The starting design is a 94-residue helical minibinder that rests its second and third helices against the target, a HigA family addiction module antidote from Pseudomonadota. All structures and binding changes described here are computed, and none is measured.

Target sequence: MTTPTNKLPPIHPGEFLREDMDELGLSARALAEAIDVPHNRIAAILRGERAITADTALRLARYFGTSAEVWMNLQQAYDLKKTELERGQEIRKAVKRNKDSFQSVVGR

Starting design: PSKVDEFVEAVLKETAEKENAWLDVLNSGDKKLAELKKTQFKGAVFDAIMANGQNIADFADAIRKVLKGAKGKSPETVRKDYEKALREAAEAAQ

Co-folded model of the target and the binder:
């Protein structure tokens, strides 16, 4: 396992969205209607099963009066941390650094 | 001032308008407005963290706890909690 900045499980951006919705009394259906997306999209994001895309981030940003960049960066942080925790060791075994690959060939 | 001090000061300055807008309504009785302003402040905090070169994943839990714990506290206490959370998370990220 690589060394993410902390060892807590990655936080899907859907958890942040659920908190915003709960505080405002919004159901998944109500939010989906308000931002003109299929309600299954919101439900899947809340369950952590679907990524927040740029399209969804822009719609959320307009609705809440926040930046789309927040949603995209939360998603990016989640994707990197999750992938690092799940596959980091595999990736490091499969992919050598440019200098390490050169040194591995030369120094053997 | 330290790199952490410079970072915290920058984020506090950049988020001051949204922080004030939220704290002005925190205990007002208009829960919908307070929650909307809280959401907007949270977004501004993450924007400022990113603008100052930090990864919001390192701050997300600390900021969420401040926001969830703010109800019923004085604005002065919440400001102190917010600054403390930024500082501690920034120190841990170094």
């Amino acid at each position: 396992m690589t060394t993410p900045t902390n060892k807590l499980p990655p936080i899907h951006p859907g958890e942040f969205l659920r908190e915003d919705m709960d505080e405002l009394g919004l159901s998944a259906r109500a939010l989906a209607e308000a931002i003109d997306v299929p309600h299954n999209r919101i439900a899947a994001i809340l369950r952590g099963e679907r990524a927040i895309t740029a399209d969804t981030a822009l719609r959320l940003a307009r609705y809440f009066g926040t930046s789309a960049e927040v949603w995209m960066n939360l998603q990016q942080a989640y994707d990197l941390k999750k992938t690092e925790l799940e596959r980091g060791q595999e990736i490091r075994k499969a992919v050598k650094r440019n200098k390490d690959s050169f040194q591995s060939v030369v120094g053997r | 001032p330290s790199k952490v001090d410079e970072f915290v000061e920058a984020v506090l300055k950049e988020t001051a308008e949204k922080e004030n807008a939220w704290l002005d309504v925190l205990n007002s009785g208009d829960k919908k407005l307070a929650e909307l302003k809280k959401t907007q402040f949270k977004g501004a905090v993450f924007d400022a963290i990113m603008a100052n070169g930090q990864n919001i994943a390192d701050f997300a839990d600390a900021i969420r706890k401040v926001l969830k714990g703010a109800k019923g506290k004085s604005p002065e206490t919440v400001r102190k909690d917010y600054e403390k959370a930024l500082r501690e998370a920034a120190e841990a990220a170094q």

From helix 2, the binder's K38 and K42 form salt bridges with the target's E23 and D20, respectively, while binder E35 lies near the similarly charged target E23. Further along, binder F46 meets target F16 and V70, binder D47 hydrogen-bonds to target S67, and binder M50 lies against target E69, V70 and N73. From helix 3, binder I56 contacts target N73 and L74. Binder A60 and R64 both touch target F16, and R64 also pairs with target E19.

Each step makes one replacement in the binder and compares it with the reference, the best design so far.

## Step 1: K32→F

Q: True or false: K32→F is predicted to outperform the reference in binding the target.

A: False, it is predicted to underperform. K32, in helix 2, has no lasting contact with the target. With phenylalanine there, the complex cannot be modelled reliably, so contacts cannot explain the loss. The starting design remains the reference.

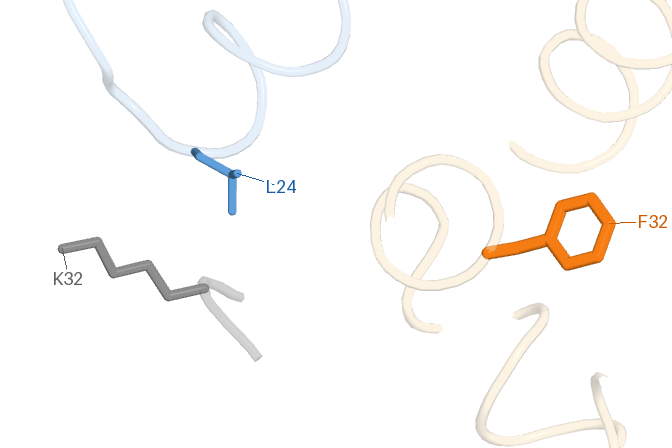
K32→F laid onto the reference's pose near target L24, with the old side chain gray, the new one orange and the target's residues blue. Only one of the repeated predictions is pictured each time, with dashes for its possible hydrogen bonds; the text goes by what most predictions agree on, which may be fewer bonds.

## Step 2: K32→E

Q: Is the K32→E variant predicted to be worse at binding than the reference?

A: No, it comes out equivalent. The glutamate only grazes target L24. Reversing the charge has little effect, as might be expected at the edge of an interface, and K32 stays.

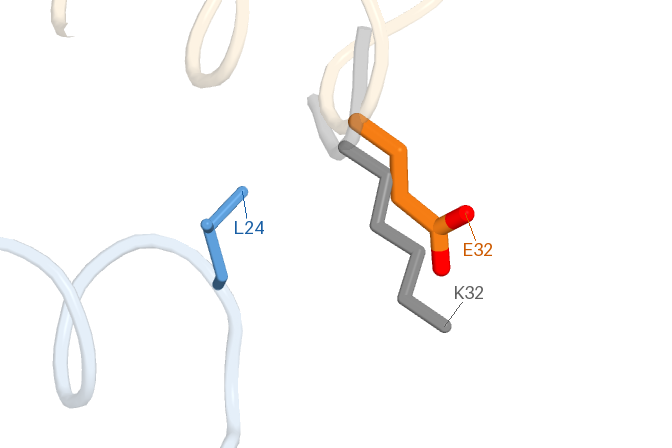
K32→E beside target L24.

## Step 3: A60→G

Q: What is the computed verdict on A60→G?

A: Neutral. Removing this helix 3 methyl group ends its contact with target F16, and binder M50 loses touch with target E69. Alanine apparently contributes little here. The reference is unchanged.

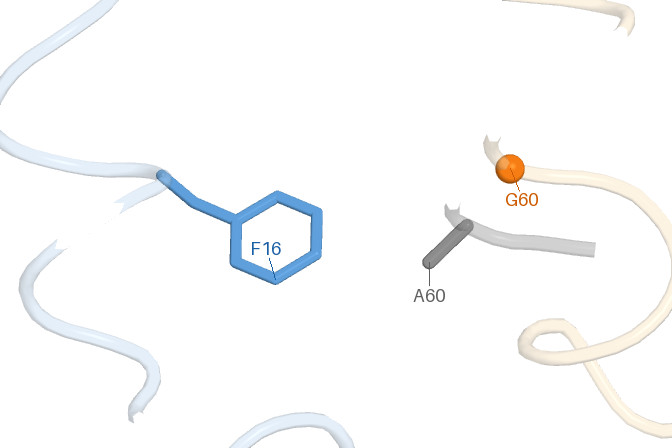
A60→G beside target F16.

## Step 4: K32→I

Q: Could K32→I weaken the predicted interaction?

A: Yes, it likely weakens it. As with phenylalanine, the binder's placement becomes uncertain. Both hydrophobic replacements do worse while either charge is tolerated, suggesting that this position prefers a polar side chain facing water. K32 is retained.

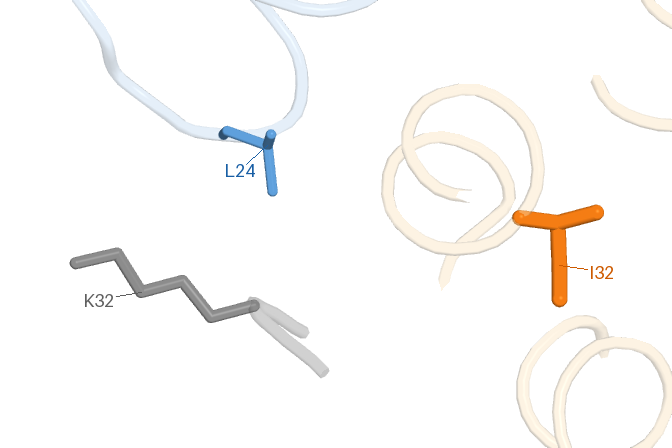
K32→I laid onto the reference's pose, near target L24.

## Step 5: T39→I

Q: How does T39→I change predicted binding?

A: It boosts it greatly. In helix 2, T39 only skims target D20, F64 and T66, whereas isoleucine settles against target D20, L24 and F64. Both side chains are beta-branched, but isoleucine is larger and has no hydroxyl, which probably suits the nonpolar surface of L24 and F64.

Elsewhere, binder L36, Q40 and F46 gain contact with target F64, G65 and L74, respectively, while binder M50 leaves target E69 and V70. This variant becomes the reference.

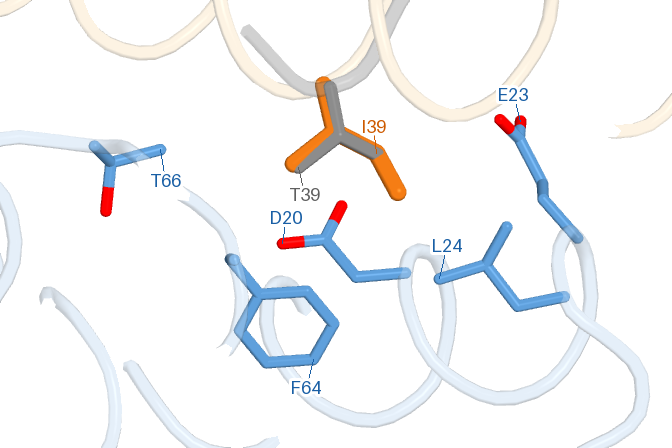
T39→I among target D20, E23, L24, F64 and T66.

## Step 6: A92→Y

Q: Would A92→Y be expected to bind any differently from the reference?

A: No, essentially no differently. A92, in helix 4, makes no consistent target contact, and even tyrosine only brushes T2 and T3 at the target's N-terminus. A hydrogen bond from binder D58 to target N6 disappears. The replacement is not kept.

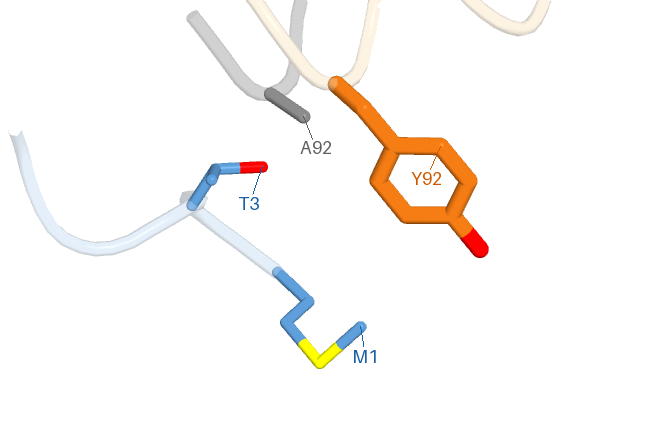
A92→Y near target M1 and T3.

## Step 7: I39→K

Q: True or false: I39→K would outperform the reference in modelled binding.

A: False, it is predicted to underperform by a wide margin. The fit of I39 against target D20, L24 and F64 gives way to a complex with no dependable arrangement. Although acidic target residues lie nearby, the likely problem is the cost of burying a charge against leucine and phenylalanine. I39 stays.

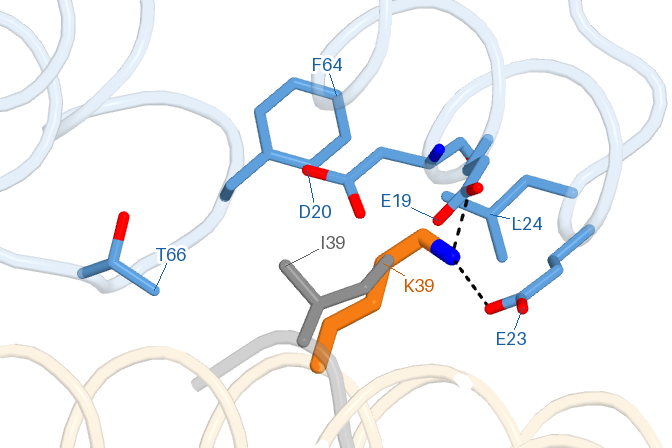
I39→K with target E19, D20, E23, L24, F64 and T66.

## Step 8: A60→E

Q: Is A60→E expected to bind worse than the reference?

A: No, it is expected to bind better. Alanine touches only target F16, while glutamate reaches target I11 and L74 too. Its methylene groups can cover nonpolar surface, so the benefit plausibly comes from reach more than from charge.

Binder K42, I56 and D61 also gain contact with target F16, A77 and L8, respectively. Binder K42 loses a salt bridge to target E19, and binder D47 loses contact with target V70. E60 joins I39 in the reference.

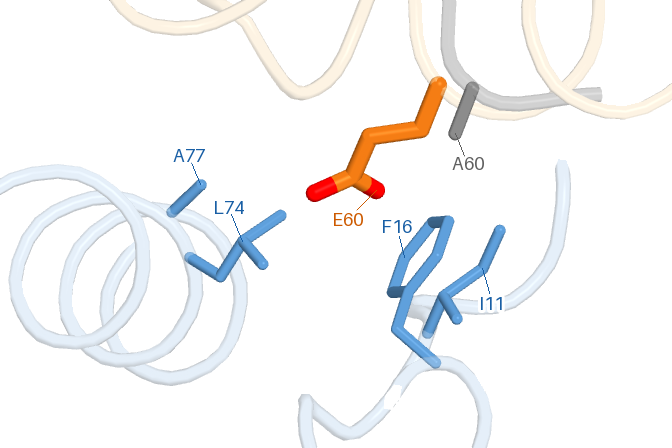
A60→E among target I11, F16, L74 and A77.

## Step 9: E35→G

Q: What is the predicted verdict on E35→G?

A: Beneficial. E35, in helix 2, presses its negative charge close to target E23. Glycine makes only glancing contact with target E23 and L24, and relief of the repulsion probably outweighs its usual cost to a helix.

Binder K38 and I39 now lie against target E23, and binder K42 regains its salt bridge to target E19. Binder K68 loses its own bridge to that residue, and binder Q40 leaves target G65. G35 is carried forward.

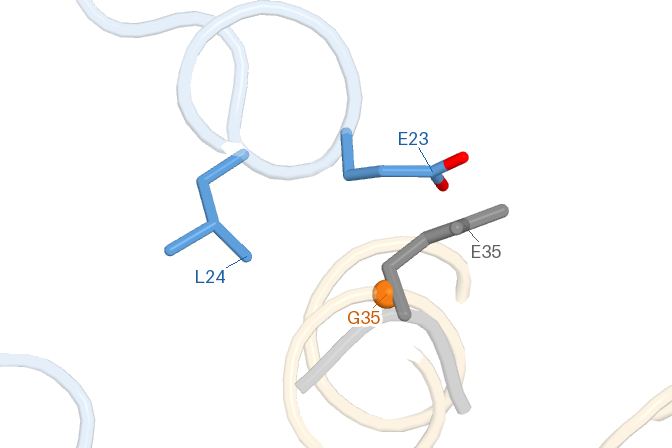
E35→G beside target E23 and L24.

## Step 10: D47→E

Q: Could D47→E weaken the modelled interaction?

A: Yes, it likely does. D47, in helix 2, hydrogen-bonds to target S67, but glutamate merely grazes target S67 and V70. Since the charge is the same, the extra methylene probably carries the carboxylate out of position for that bond. The reference keeps D47.

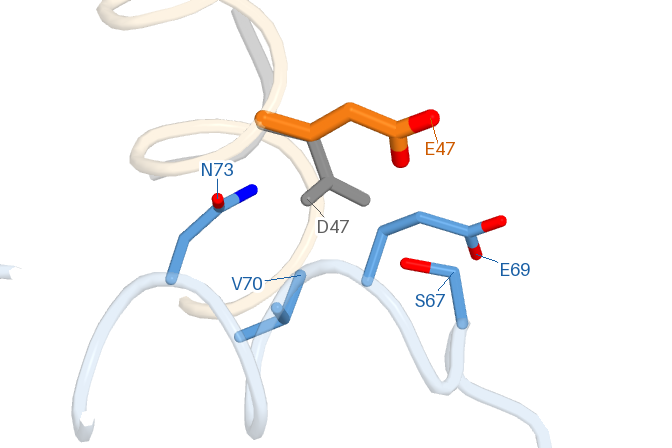
D47→E with target S67, E69, V70 and N73.

## Step 11: K42→Q

Q: Briefly, what does K42→Q do to predicted binding?

A: It leaves it about as it is. Glutamine keeps this helix 2 position against target F16 but gives up the salt bridges to target E19 and D20, and binder I39 loses contact with target E23. Binder K68 now touches and pairs with target E19, which may compensate. K42 remains in the reference.

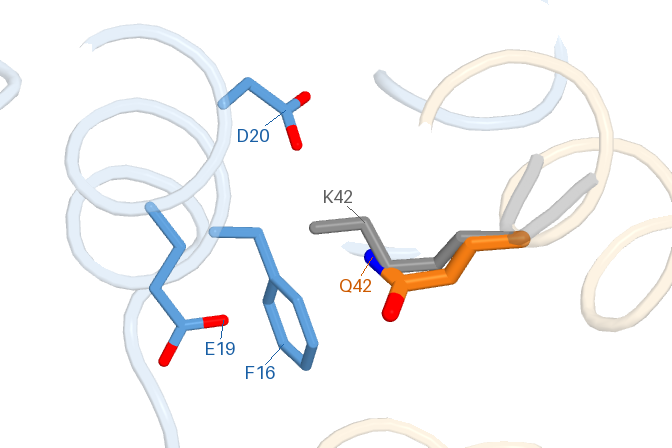
K42→Q beside target F16, E19 and D20.

## Step 12: A57→S

Q: Would A57→S make any difference to computed binding?

A: No, essentially none. A57, in helix 3, hydrogen-bonds through its backbone to target N6. Serine has only faint contacts with target P4, N6, A77 and K81. Gains elsewhere may offset the lost bond: binder Q40 meets target G65, and binder N55 touches target M1 and hydrogen-bonds to the backbone of target T2. A57 stays.

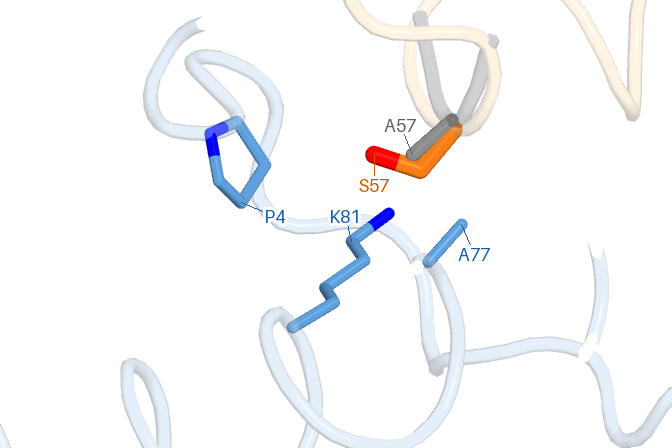
A57→S near target P4, A77 and K81.

## Step 13: R64→Y

Q: True or false: R64→Y is predicted to bind better than the reference.

A: False, it is predicted to bind far worse. From helix 3, R64 lies along target I11 and F16 and forms salt bridges with target E15 and E19. Arginine seems well matched to this spot, offering a hydrocarbon stem and a positive tip. Tyrosine, uncharged and less flexible, keeps only a light touch on target F16. Binder K42 also loses its bridge to target E19, and binder E60 its contact with target L74. R64 is retained.

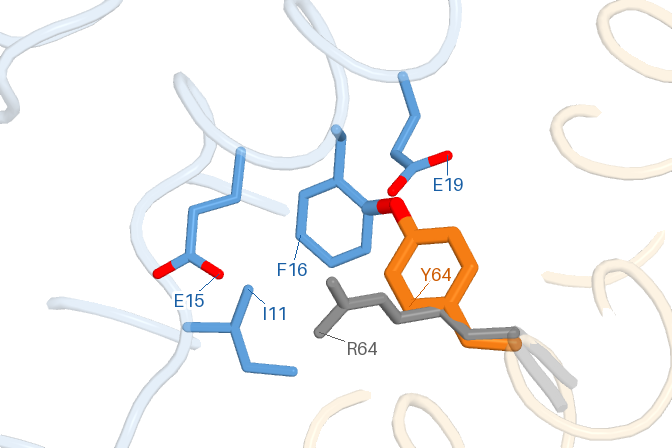
R64→Y among target I11, E15, F16 and E19.

## Step 14: A57→Q

Q: Could A57→Q weaken the computed interaction?

A: Yes, weakening is likely. In place of alanine's backbone bond to target N6, glutamine hydrogen-bonds to the backbone of target I11 and rests against target A77 and K81. Binder Q40 and D47 also pick up target G65 and V70, respectively.

However, binder F46 loses target V70 and L74, and binder E60 loses L74 as well. Since the small serine is tolerated, the larger glutamine may shift the binder enough to loosen this nonpolar packing. The reference stands.

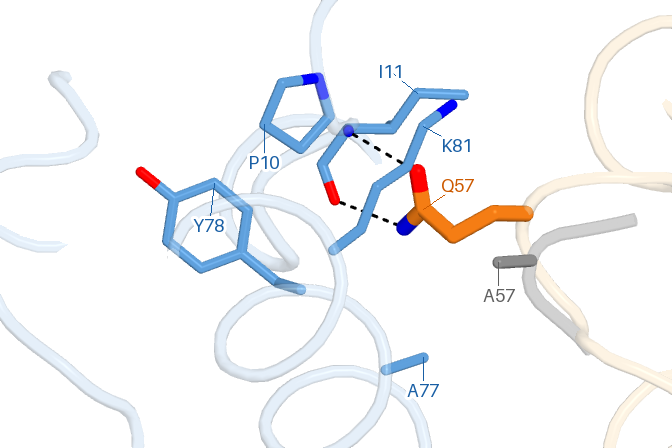
A57→Q with target P10, I11, A77, Y78 and K81.

## Step 15: M50→R

Q: What is the modelled verdict on M50→R?

A: Neutral. In the reference, M50 of helix 2 leans on target N73, while arginine only skims target N73 and Q76. This polar part of the target seems to ask little of the position. The replacement is not carried forward.

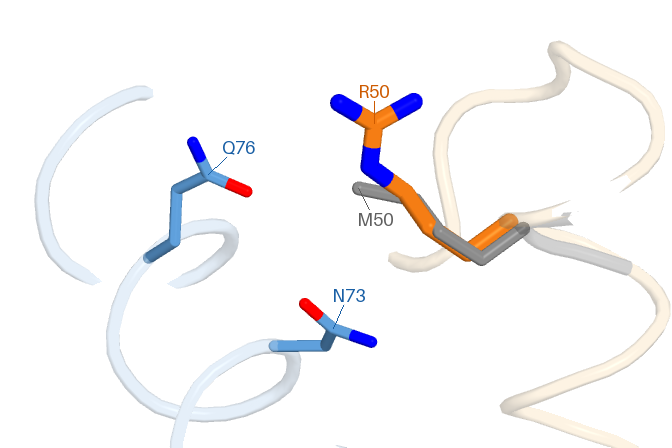
M50→R beside target N73 and Q76.

## Step 16: I56→E

Q: Could I56→E weaken predicted binding?

A: Yes, it probably does. I56, in helix 3, nestles against target N73, L74 and A77. Glutamate still touches N73 and hydrogen-bonds to the backbone of L74, but a charged group is likely a poor cover for this largely nonpolar patch. Binder K42 and F46 also lose contact with target F16, and F46 with target V70. I56 stays.

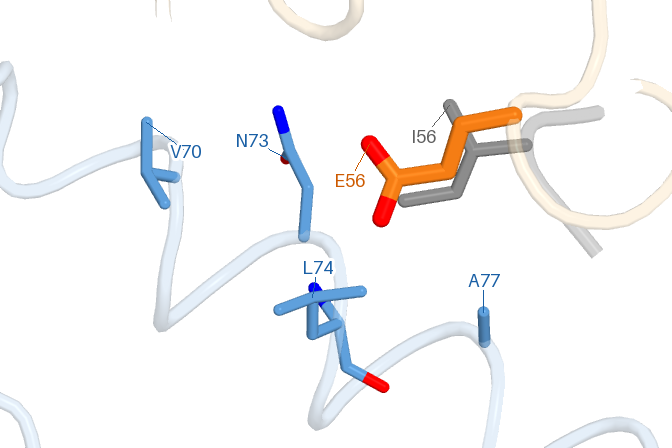
I56→E among target V70, N73, L74 and A77.

## Step 17: E60→R

Q: In short, how is E60→R expected to change binding?

A: It erodes predicted binding. Arginine keeps contact with target I11 and F16, loses target L74, and forms salt bridges with target E15 and E19. Those acids already pair with binder R64 in the reference, so a second arginine one helical turn away may crowd it. Consistent with that, R64 loses target I11, while binder F46 loses target L74 and binder I56 loses target A77. E60 is retained.

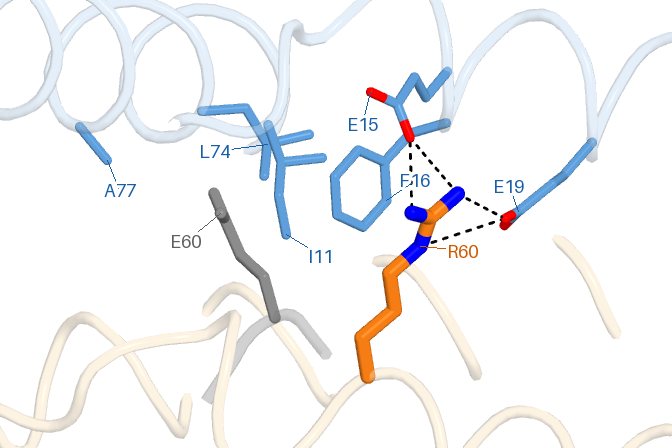
E60→R with target I11, E15, F16, E19, L74 and A77.

## The resulting design

The best design of the series is the reference from step 9, combining E35→G, T39→I and A60→E. It is predicted to bind far better than the start, and its interface is modelled with confidence.

Final sequence: PSKVDEFVEAVLKETAEKENAWLDVLNSGDKKLAGLKKIQFKGAVFDAIMANGQNIADFEDAIRKVLKGAKGKSPETVRKDYEKALREAAEAAQ

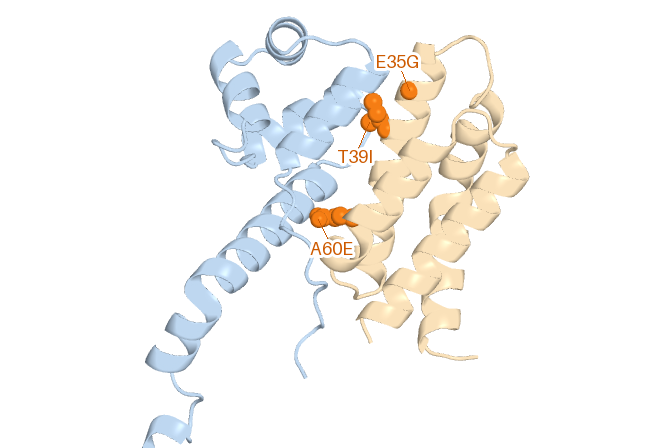
The whole final complex, with the target pale blue, the binder pale orange and the side chains that differ from the start as orange spheres.

## What this target wants

On binder helix 2, the predictions favor a hydrophobic side chain such as isoleucine at position 39, against target L24 and F64, and a short aspartate at 47 to hydrogen-bond with target S67. At binder position 35, beside target E23, they prefer glycine to glutamate, probably because it removes a like charge. Binder F46 is never replaced, but several poorer variants disturb its contacts with target F16, V70 or L74, so those look worth preserving.

On helix 3, they favor a nonpolar isoleucine at 56, a small residue at 57, and glutamate at 60, reaching across target I11, F16 and L74. Arginine at 64 is strongly preferred to tyrosine, and combines nonpolar contact with salt bridges to target E15 and E19. Binder positions 42, 50 and 92 tolerate the replacement tried at each.

The predictions argue against lysine at binder position 39, glutamate at 47 or 56, arginine at 60 and hydrophobic residues at 32. A new salt bridge or hydrogen bond appears to be a poor trade when it loosens the binder's fit over the target's nonpolar surface.